Side-chain changes in a minibinder against a DUF5348 protein

An exposed strand edge flanked by aromatic and acidic side chains poses a mixed chemical problem: a partner has to satisfy backbone hydrogen bonds, cover nonpolar rings and accommodate nearby charges all at once. Here that site belonged to a DUF5348 domain-containing protein from Paenibacillaceae, and the partner was a 75-residue minibinder. All structures and shifts in binding came from computation, and none was measured.

Target sequence: MTPEPTKEGMIEGYITLGHEGGGSLRHFVSGEKVHAGSYIEVKFGDGWIKGRYEWSFCQGDPIQIRSGRNESFYINEGSLVRIRN

Starting binder: SAAAEERAARRALRIFRSLFSGDPNPDAWEVEAEVVPAKSKNPAAPTPDGDGEYEVIVFNRDGRTFLLIRRRKPQ

Folding the sequences together gives this model.
């Protein structure tokens, strides 16, 4: 499988923890804020797994990627992801 | 029981594969699912046994926790 460097309308980068204006903790991808509940794809092996971003807003907690009712997977900062612009 | 855990792990793997964007591609890696023992409270990103390259992701479904481990296929 060839990694997709850019899918239409997607921003790819390593998800990082930072501060939104006013000091609130938030995750970013290539400078773009990741919104709660937004669509996100996470690189796993040669492919991308999909879900919705959720986080507790507590530093140290893993990032939750909700993929269905009662169904989630978890990643940490530094994971390679892509988000819709 | 071991048989029940194996069935749950196979189901989890099938569902996880459906999460890939587009068609899944064959690659040099294998993906397997391990059921996290009930005594594990908060599975961190574990370091599986072995010297090869690994990717691990924690997957929860219906109150069960699985480790989805992608290992490089033997050459």
């Amino acid at each position: 499988m060839t990694p997709e460097p850019t899918k239409e309308g997607m921003i790819e980068g390593y998800i990082t923890l930072g501060h939104e204006g006013g000091g609130s903790l938030r995750h970013f991808v290539s400078g773009e804020k990741v919104h709660a509940g937004s669509y996100i794809e996470v690189k796993f092996g040669d492919g991308w797994i999909k879900g919705r971003y959720e986080w507790s807003f507590c530093q140290g907690d893993p990032i939750q990627i909700r993929s269905g009712r009662n169904e989630s997977f978890y990643i940490n900062e530094g994971s390679l992801v892509r988000i819709r612009n | 029981s071991a048989a029940a855990e194996e069935r749950a792990a196979r189901r989890a793997l099938r569902i996880f594969r459906s999460l890939f964007s587009g068609d899944p591609n064959p690659d040099a890696w294998e993906v397997e699912a391990e059921v996290v023992p009930a005594k594990s409270k908060n599975p961190a990103a574990p370091t599986p046994d072995g010297d090869g390259e690994y990717e691990v992701i924690v997957f929860n479904r219906d109150g069960r926790t699985f480790l989805l481990i992608r290992r490089r296929k033997p050459q």

In the starting model, the binder's second strand paired with the target, with backbone hydrogen bonds from V58 and N60 to target Y74 and S72. The binder's F16, L19, F20 and I57 covered a nonpolar patch around target F44, I49 and F73. Each design below was made from, and compared with, the best one so far, called the template. Residues belong to the binder unless marked as the target's.

1. V31W/A45P was likely a wash for predicted binding, and the template stayed. On the first strand, tryptophan reached target F44, whereas valine had made no lasting contact. Loop position 45 engaged nothing on the target as either residue. An added contact evidently need not bring a gain.

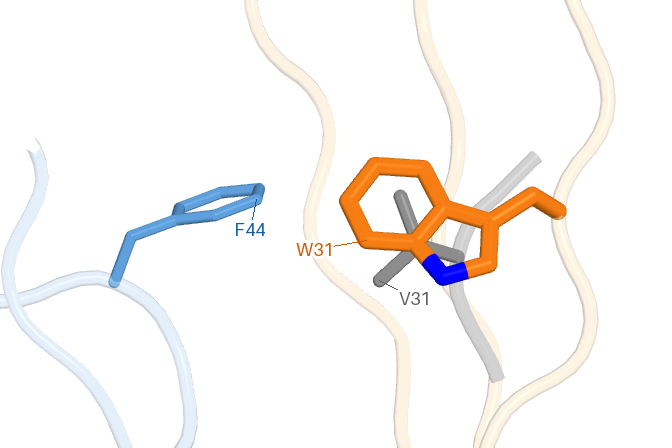
V31W beside target F44, with the old side chain in gray, the new one in orange and the target in blue. Here and below, any dashes link polar atoms that lie close in one sampled model; the text goes by what most predictions agree on, which may be fewer bonds.

2. The I57L/R61D mutant was expected to bind less avidly than the template. On the second strand, I57 had rested against target F44, F73 and I75, while R61 formed a salt bridge with target E71. The mutant could not be placed reliably, so its contacts were unknown. Altered branching at 57 or an acid facing target E71 could each have been responsible.

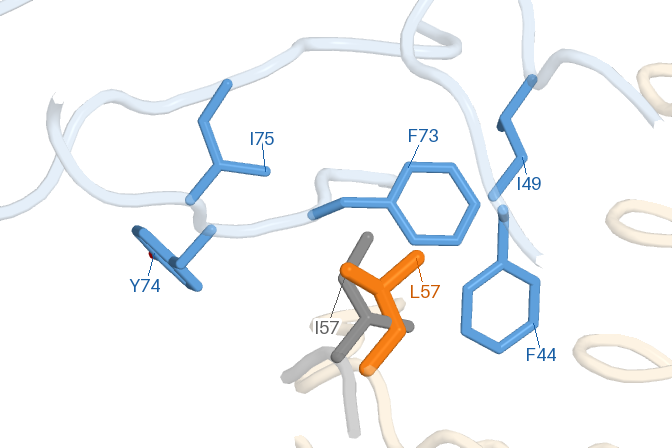
I57L with target F44, I49, F73, Y74 and I75.

3. A45P/D62E seemed to leave computed affinity intact and was not kept. Position 45 again had no stable contact. Loop residue 62 bonded to target N70 from backbone to backbone, an interaction that a slightly longer acidic side chain preserved.

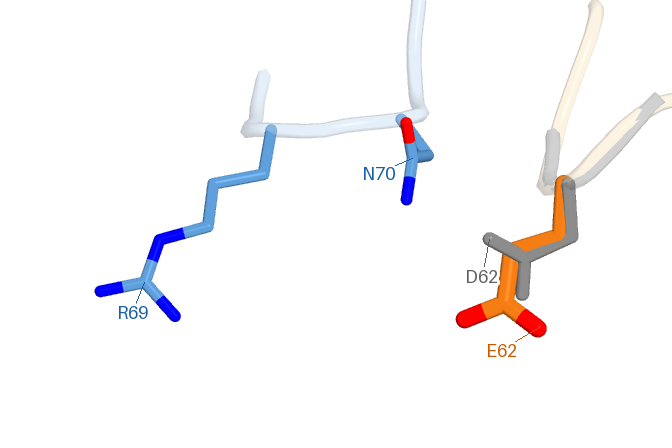
D62E near target R69 and N70.

4. When N25D/E55R was introduced into the template, predicted binding declined. Loop residue N25 had no regular partner, but E55 on the second strand had lain against target F44 and hydrogen-bonded to the backbone of target G45. Disrupting that arrangement was a plausible cause, although the mutant gave no trustworthy pose to inspect.

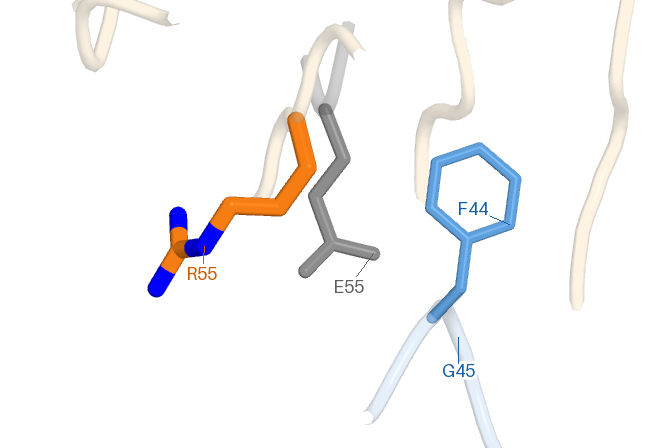
E55R beside target F44 and G45.

5. For N60T/R70N, the prediction was a large improvement, and this design became the template. Threonine kept the backbone bond to target S72 and added packing against target Y74, in keeping with its methyl group and its preference for strands. On the third strand, N70 still touched target F44 but gave up arginine's contact with target G45. The share of each change could not be separated.

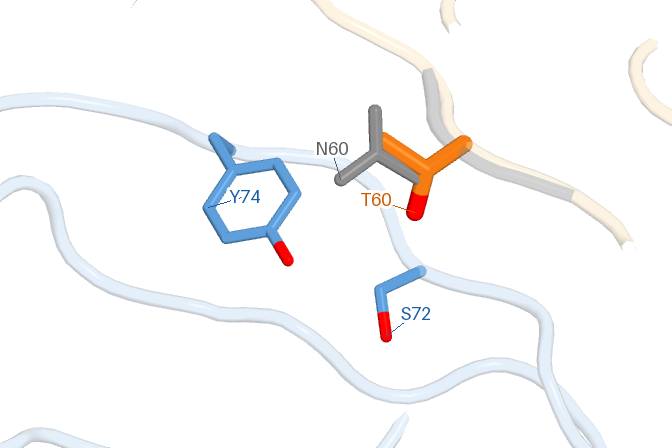
N60T with target S72 and Y74.

6. I15R/T60I was likely an improvement in modelled binding, and both changes were carried forward. On the first helix, I15 had only grazed target E71. Arginine lay along that glutamate, formed a salt bridge with it and hydrogen-bonded to the backbone of target S67. I60 retained threonine's contacts, so the new polar interactions offered the readier explanation, though neither change was tested alone. Elsewhere, N25 gained a hydrogen bond to target D46.

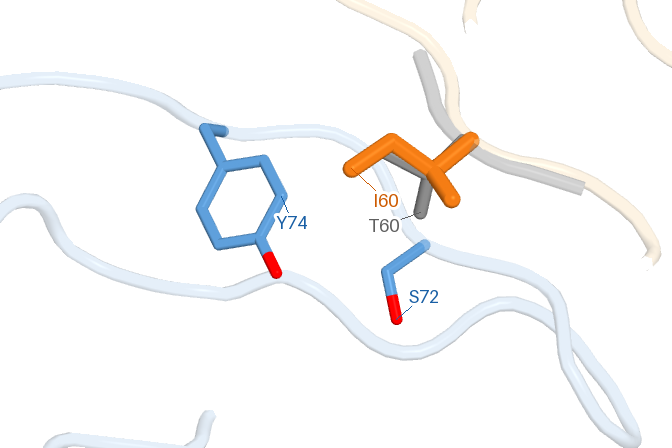
T60I with target S72 and Y74.

7. The L68I/N70R mutant was predicted to bind less avidly than the template. Both changes lay on the third strand. I68 pressed against target F44, which leucine had scarcely reached, and R70 regained target G45. Meanwhile F20 lost touch with target F44, but these contacts did not clearly explain the decline.

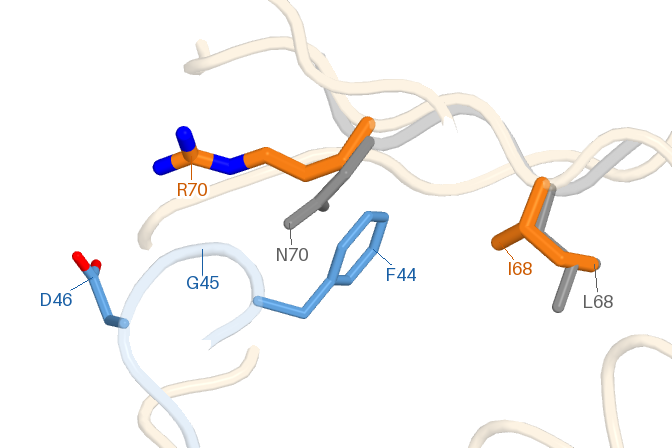
L68I and N70R near target F44, G45 and D46.

8. F20L/N70R seemed to diminish computed affinity. From its loop, F20 had spanned target F44, G47, W48 and I49, of which leucine reached only G47 and W48. R70 gained a salt bridge with target D46, but D23 came close to that same acid, and S21 and N25 lost hydrogen bonds to the target. The broad ring probably covered this surface better than leucine could.

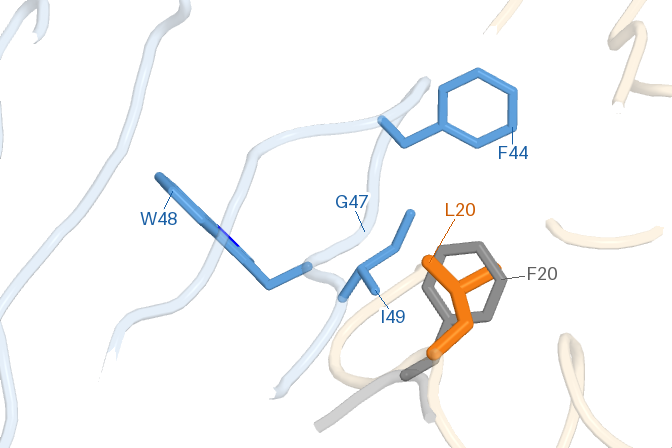
F20L against target F44, G47, W48 and I49.

9. When R15K/V58F was introduced, modelled binding declined. Lysine preserved the salt bridge with target E71 but lost the bond to the backbone of target S67. F58 kept the strand pairing with target Y74 and gained nothing from its ring. Arginine's forked guanidinium group may therefore have supplied more than charge, although V58F could also have carried a cost.

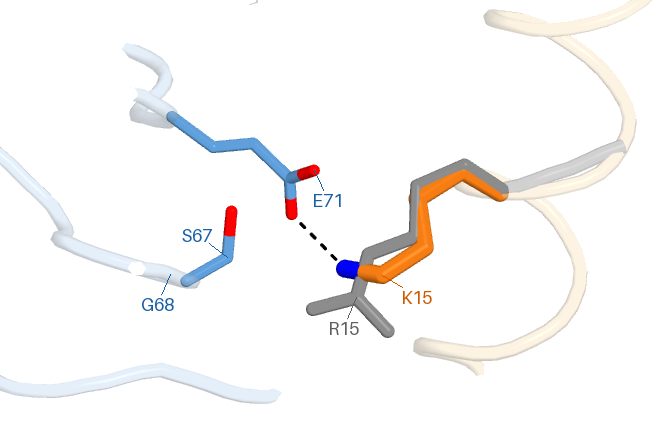
R15K with target S67, G68 and E71.

10. For F59I/N70H, the prediction was a large regression from the template. F59 on the second strand had stretched across target E71, S72 and F73, whereas isoleucine touched only the last of these. H70 met target F44 as asparagine had. The reduced coverage at 59 was the likelier cause, along with hydrogen bonds lost by S21 and N25.

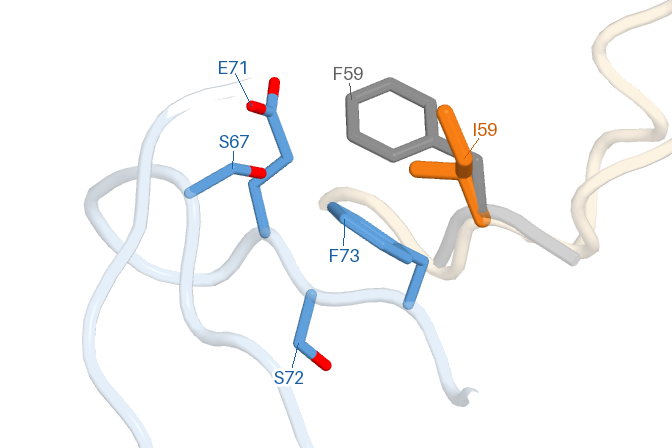
F59I with target S67, E71, S72 and F73.

11. F20S/I57W was likely a severe setback for predicted binding. Serine left the surface once covered by F20 almost untouched. Tryptophan at 57 reached target V42 and I75 as well as target F44 and F73, but E55 lost its bond to target G45. The extra bulk either failed to make up for the missing ring or disturbed the fit itself.

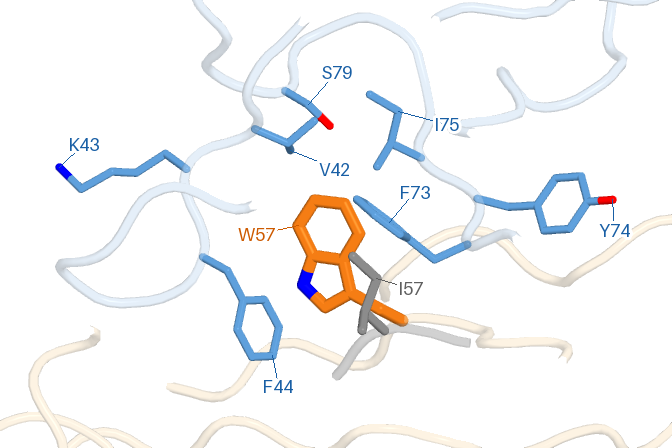
I57W among target residues including V42, F44, F73 and I75.

12. The I57A/N70R mutant was expected to bind far less avidly than the template. Alanine still touched target F44 but no longer reached target F73, while R70 added contact with target G45. Shortening residue 57 probably left the middle of the nonpolar patch underfilled.

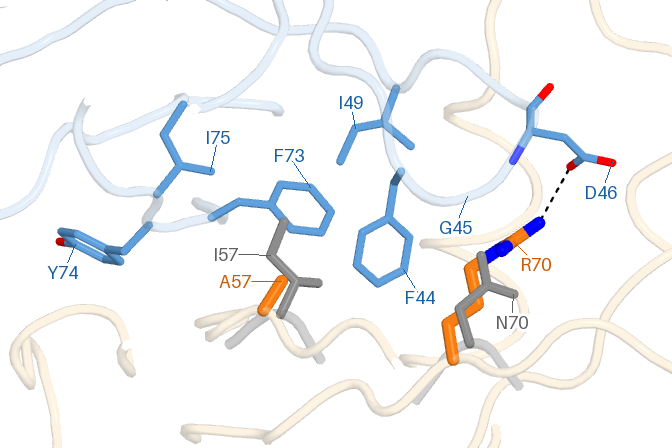
I57A and N70R with target residues including F44, G45, D46 and F73.

13. N25E/I60V seemed to diminish modelled affinity. N25 had touched and hydrogen-bonded to target D46, whereas glutamate made no lasting contact, as might be expected between two acids. Valine retained the contacts of I60 with target S72 and Y74. That pointed toward the loop change, without isolating it.

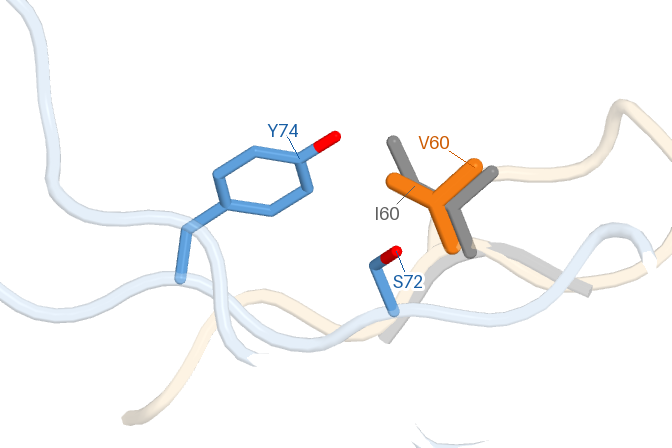
I60V with target S72 and Y74.

14. When L19T/F59Y was introduced, predicted binding declined. On the first helix, L19 had packed against target S67 and shared a backbone bond with target K50, but threonine only brushed the surface. Y59 hydrogen-bonded to target E71 and lost contact with target S72, while R15 lost its hold on target E71 and S67. The new hydroxyl may have competed with arginine for the glutamate.

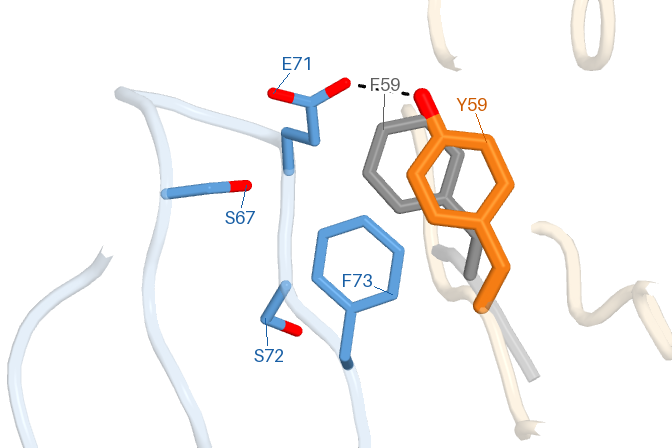
F59Y with target S67, E71, S72 and F73.

15. For I60A/N70R, the prediction was an improvement, and this design became the template. Alanine, despite its size, kept both the backbone bond to target S72 and the packing against target Y74. R70 added contact with target G45 and a salt bridge with target D46, and F16 now reached target F73. N70R had also appeared in designs 7, 8 and 12, which suggested that their other changes had caused those losses, or that arginine's value depended on its surroundings.

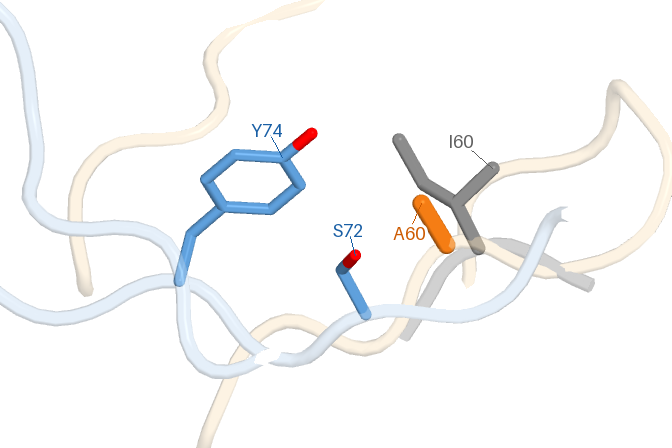
I60A with target S72 and Y74.

16. F16W/E55L was likely a major setback for computed binding. On the first helix, tryptophan met target F44, I49 and F73 just as phenylalanine had. Leucine at 55 stayed against target F44 but could not hydrogen-bond to target G45, and R70 lost its salt bridge with target D46. These polar losses offered one explanation, and crowding by the larger ring another.

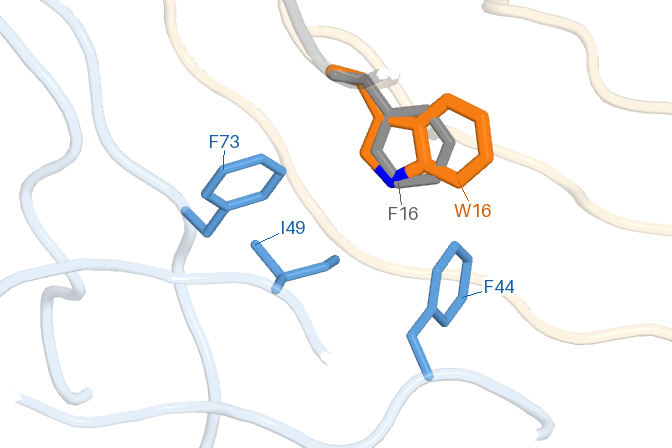
F16W against target F44, I49 and F73.

17. The E55W/A60N mutant was predicted to bind far less avidly than the template. The binder adopted a different pose, in which neither new residue held on to the target. Position 55 thus gave up target F44 and G45, and position 60 gave up target S72 and Y74. Because asparagine at 60 had been compatible with the starting pose, the bulky tryptophan was the stronger suspect.

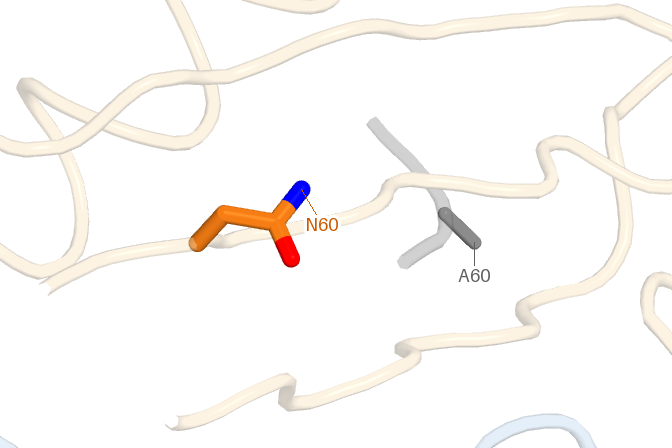
A60N, with the old binder laid onto the new pose.

18. I57V/V58L seemed to diminish computed affinity sharply. In this template I57 touched target F44, I49, F73 and I75, and valine, one carbon smaller, kept only the phenylalanines. L58 preserved the bond and packing with target Y74, but A60 lost its contact with that ring. Underfilling at 57 and a shift around target Y74 may both have contributed.

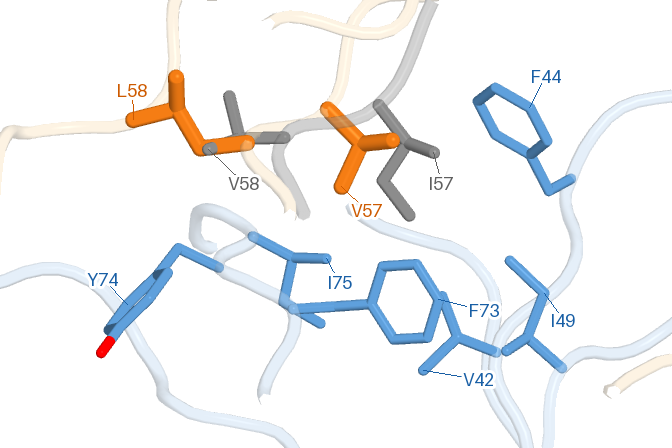
I57V and V58L with target V42, F44, I49, F73, Y74 and I75.

Design 15 was the best overall, with a confidently modelled interface and predicted binding far better than that of the starting binder. It differed from the start only by I15R/N60A, since position 70 had returned to arginine.

Final binder: SAAAEERAARRALRRFRSLFSGDPNPDAWEVEAEVVPAKSKNPAAPTPDGDGEYEVIVFARDGRTFLLIRRRKPQ

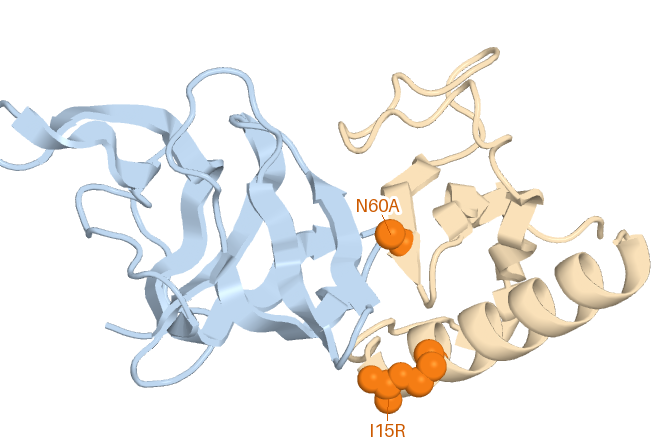
The whole final complex, with the target in pale blue, the binder in pale orange and the side chains that differ from the start as orange spheres.

The predictions favored a binder that paired with the target's strand edge and fitted closely over the nonpolar patch beside it. The backbones of residues 58, 60 and 62 held target Y74, S72 and N70, while those of 19 and 21 held target K50 and W48. Side-chain preferences were less certain, because changes always came in pairs. The patch appeared best served by isoleucine at 57, phenylalanine at 16, 20 and 59, and leucine at 19. Position 60 accepted threonine, isoleucine or alanine, each offering nonpolar surface to target Y74, and no design with a larger residue than valine at 58 fared well.

Around the rim, the predictions favored arginine at 15 for target E71 and S67, and glutamate at 55 for the backbone of target G45. Position 70 could be asparagine or arginine, the latter able to pair with target D46. They argued against resizing or reshaping residue 57, removing the rings at 20 and 59, replacing the glutamate at 55, and adding acids opposite target D46 or E71.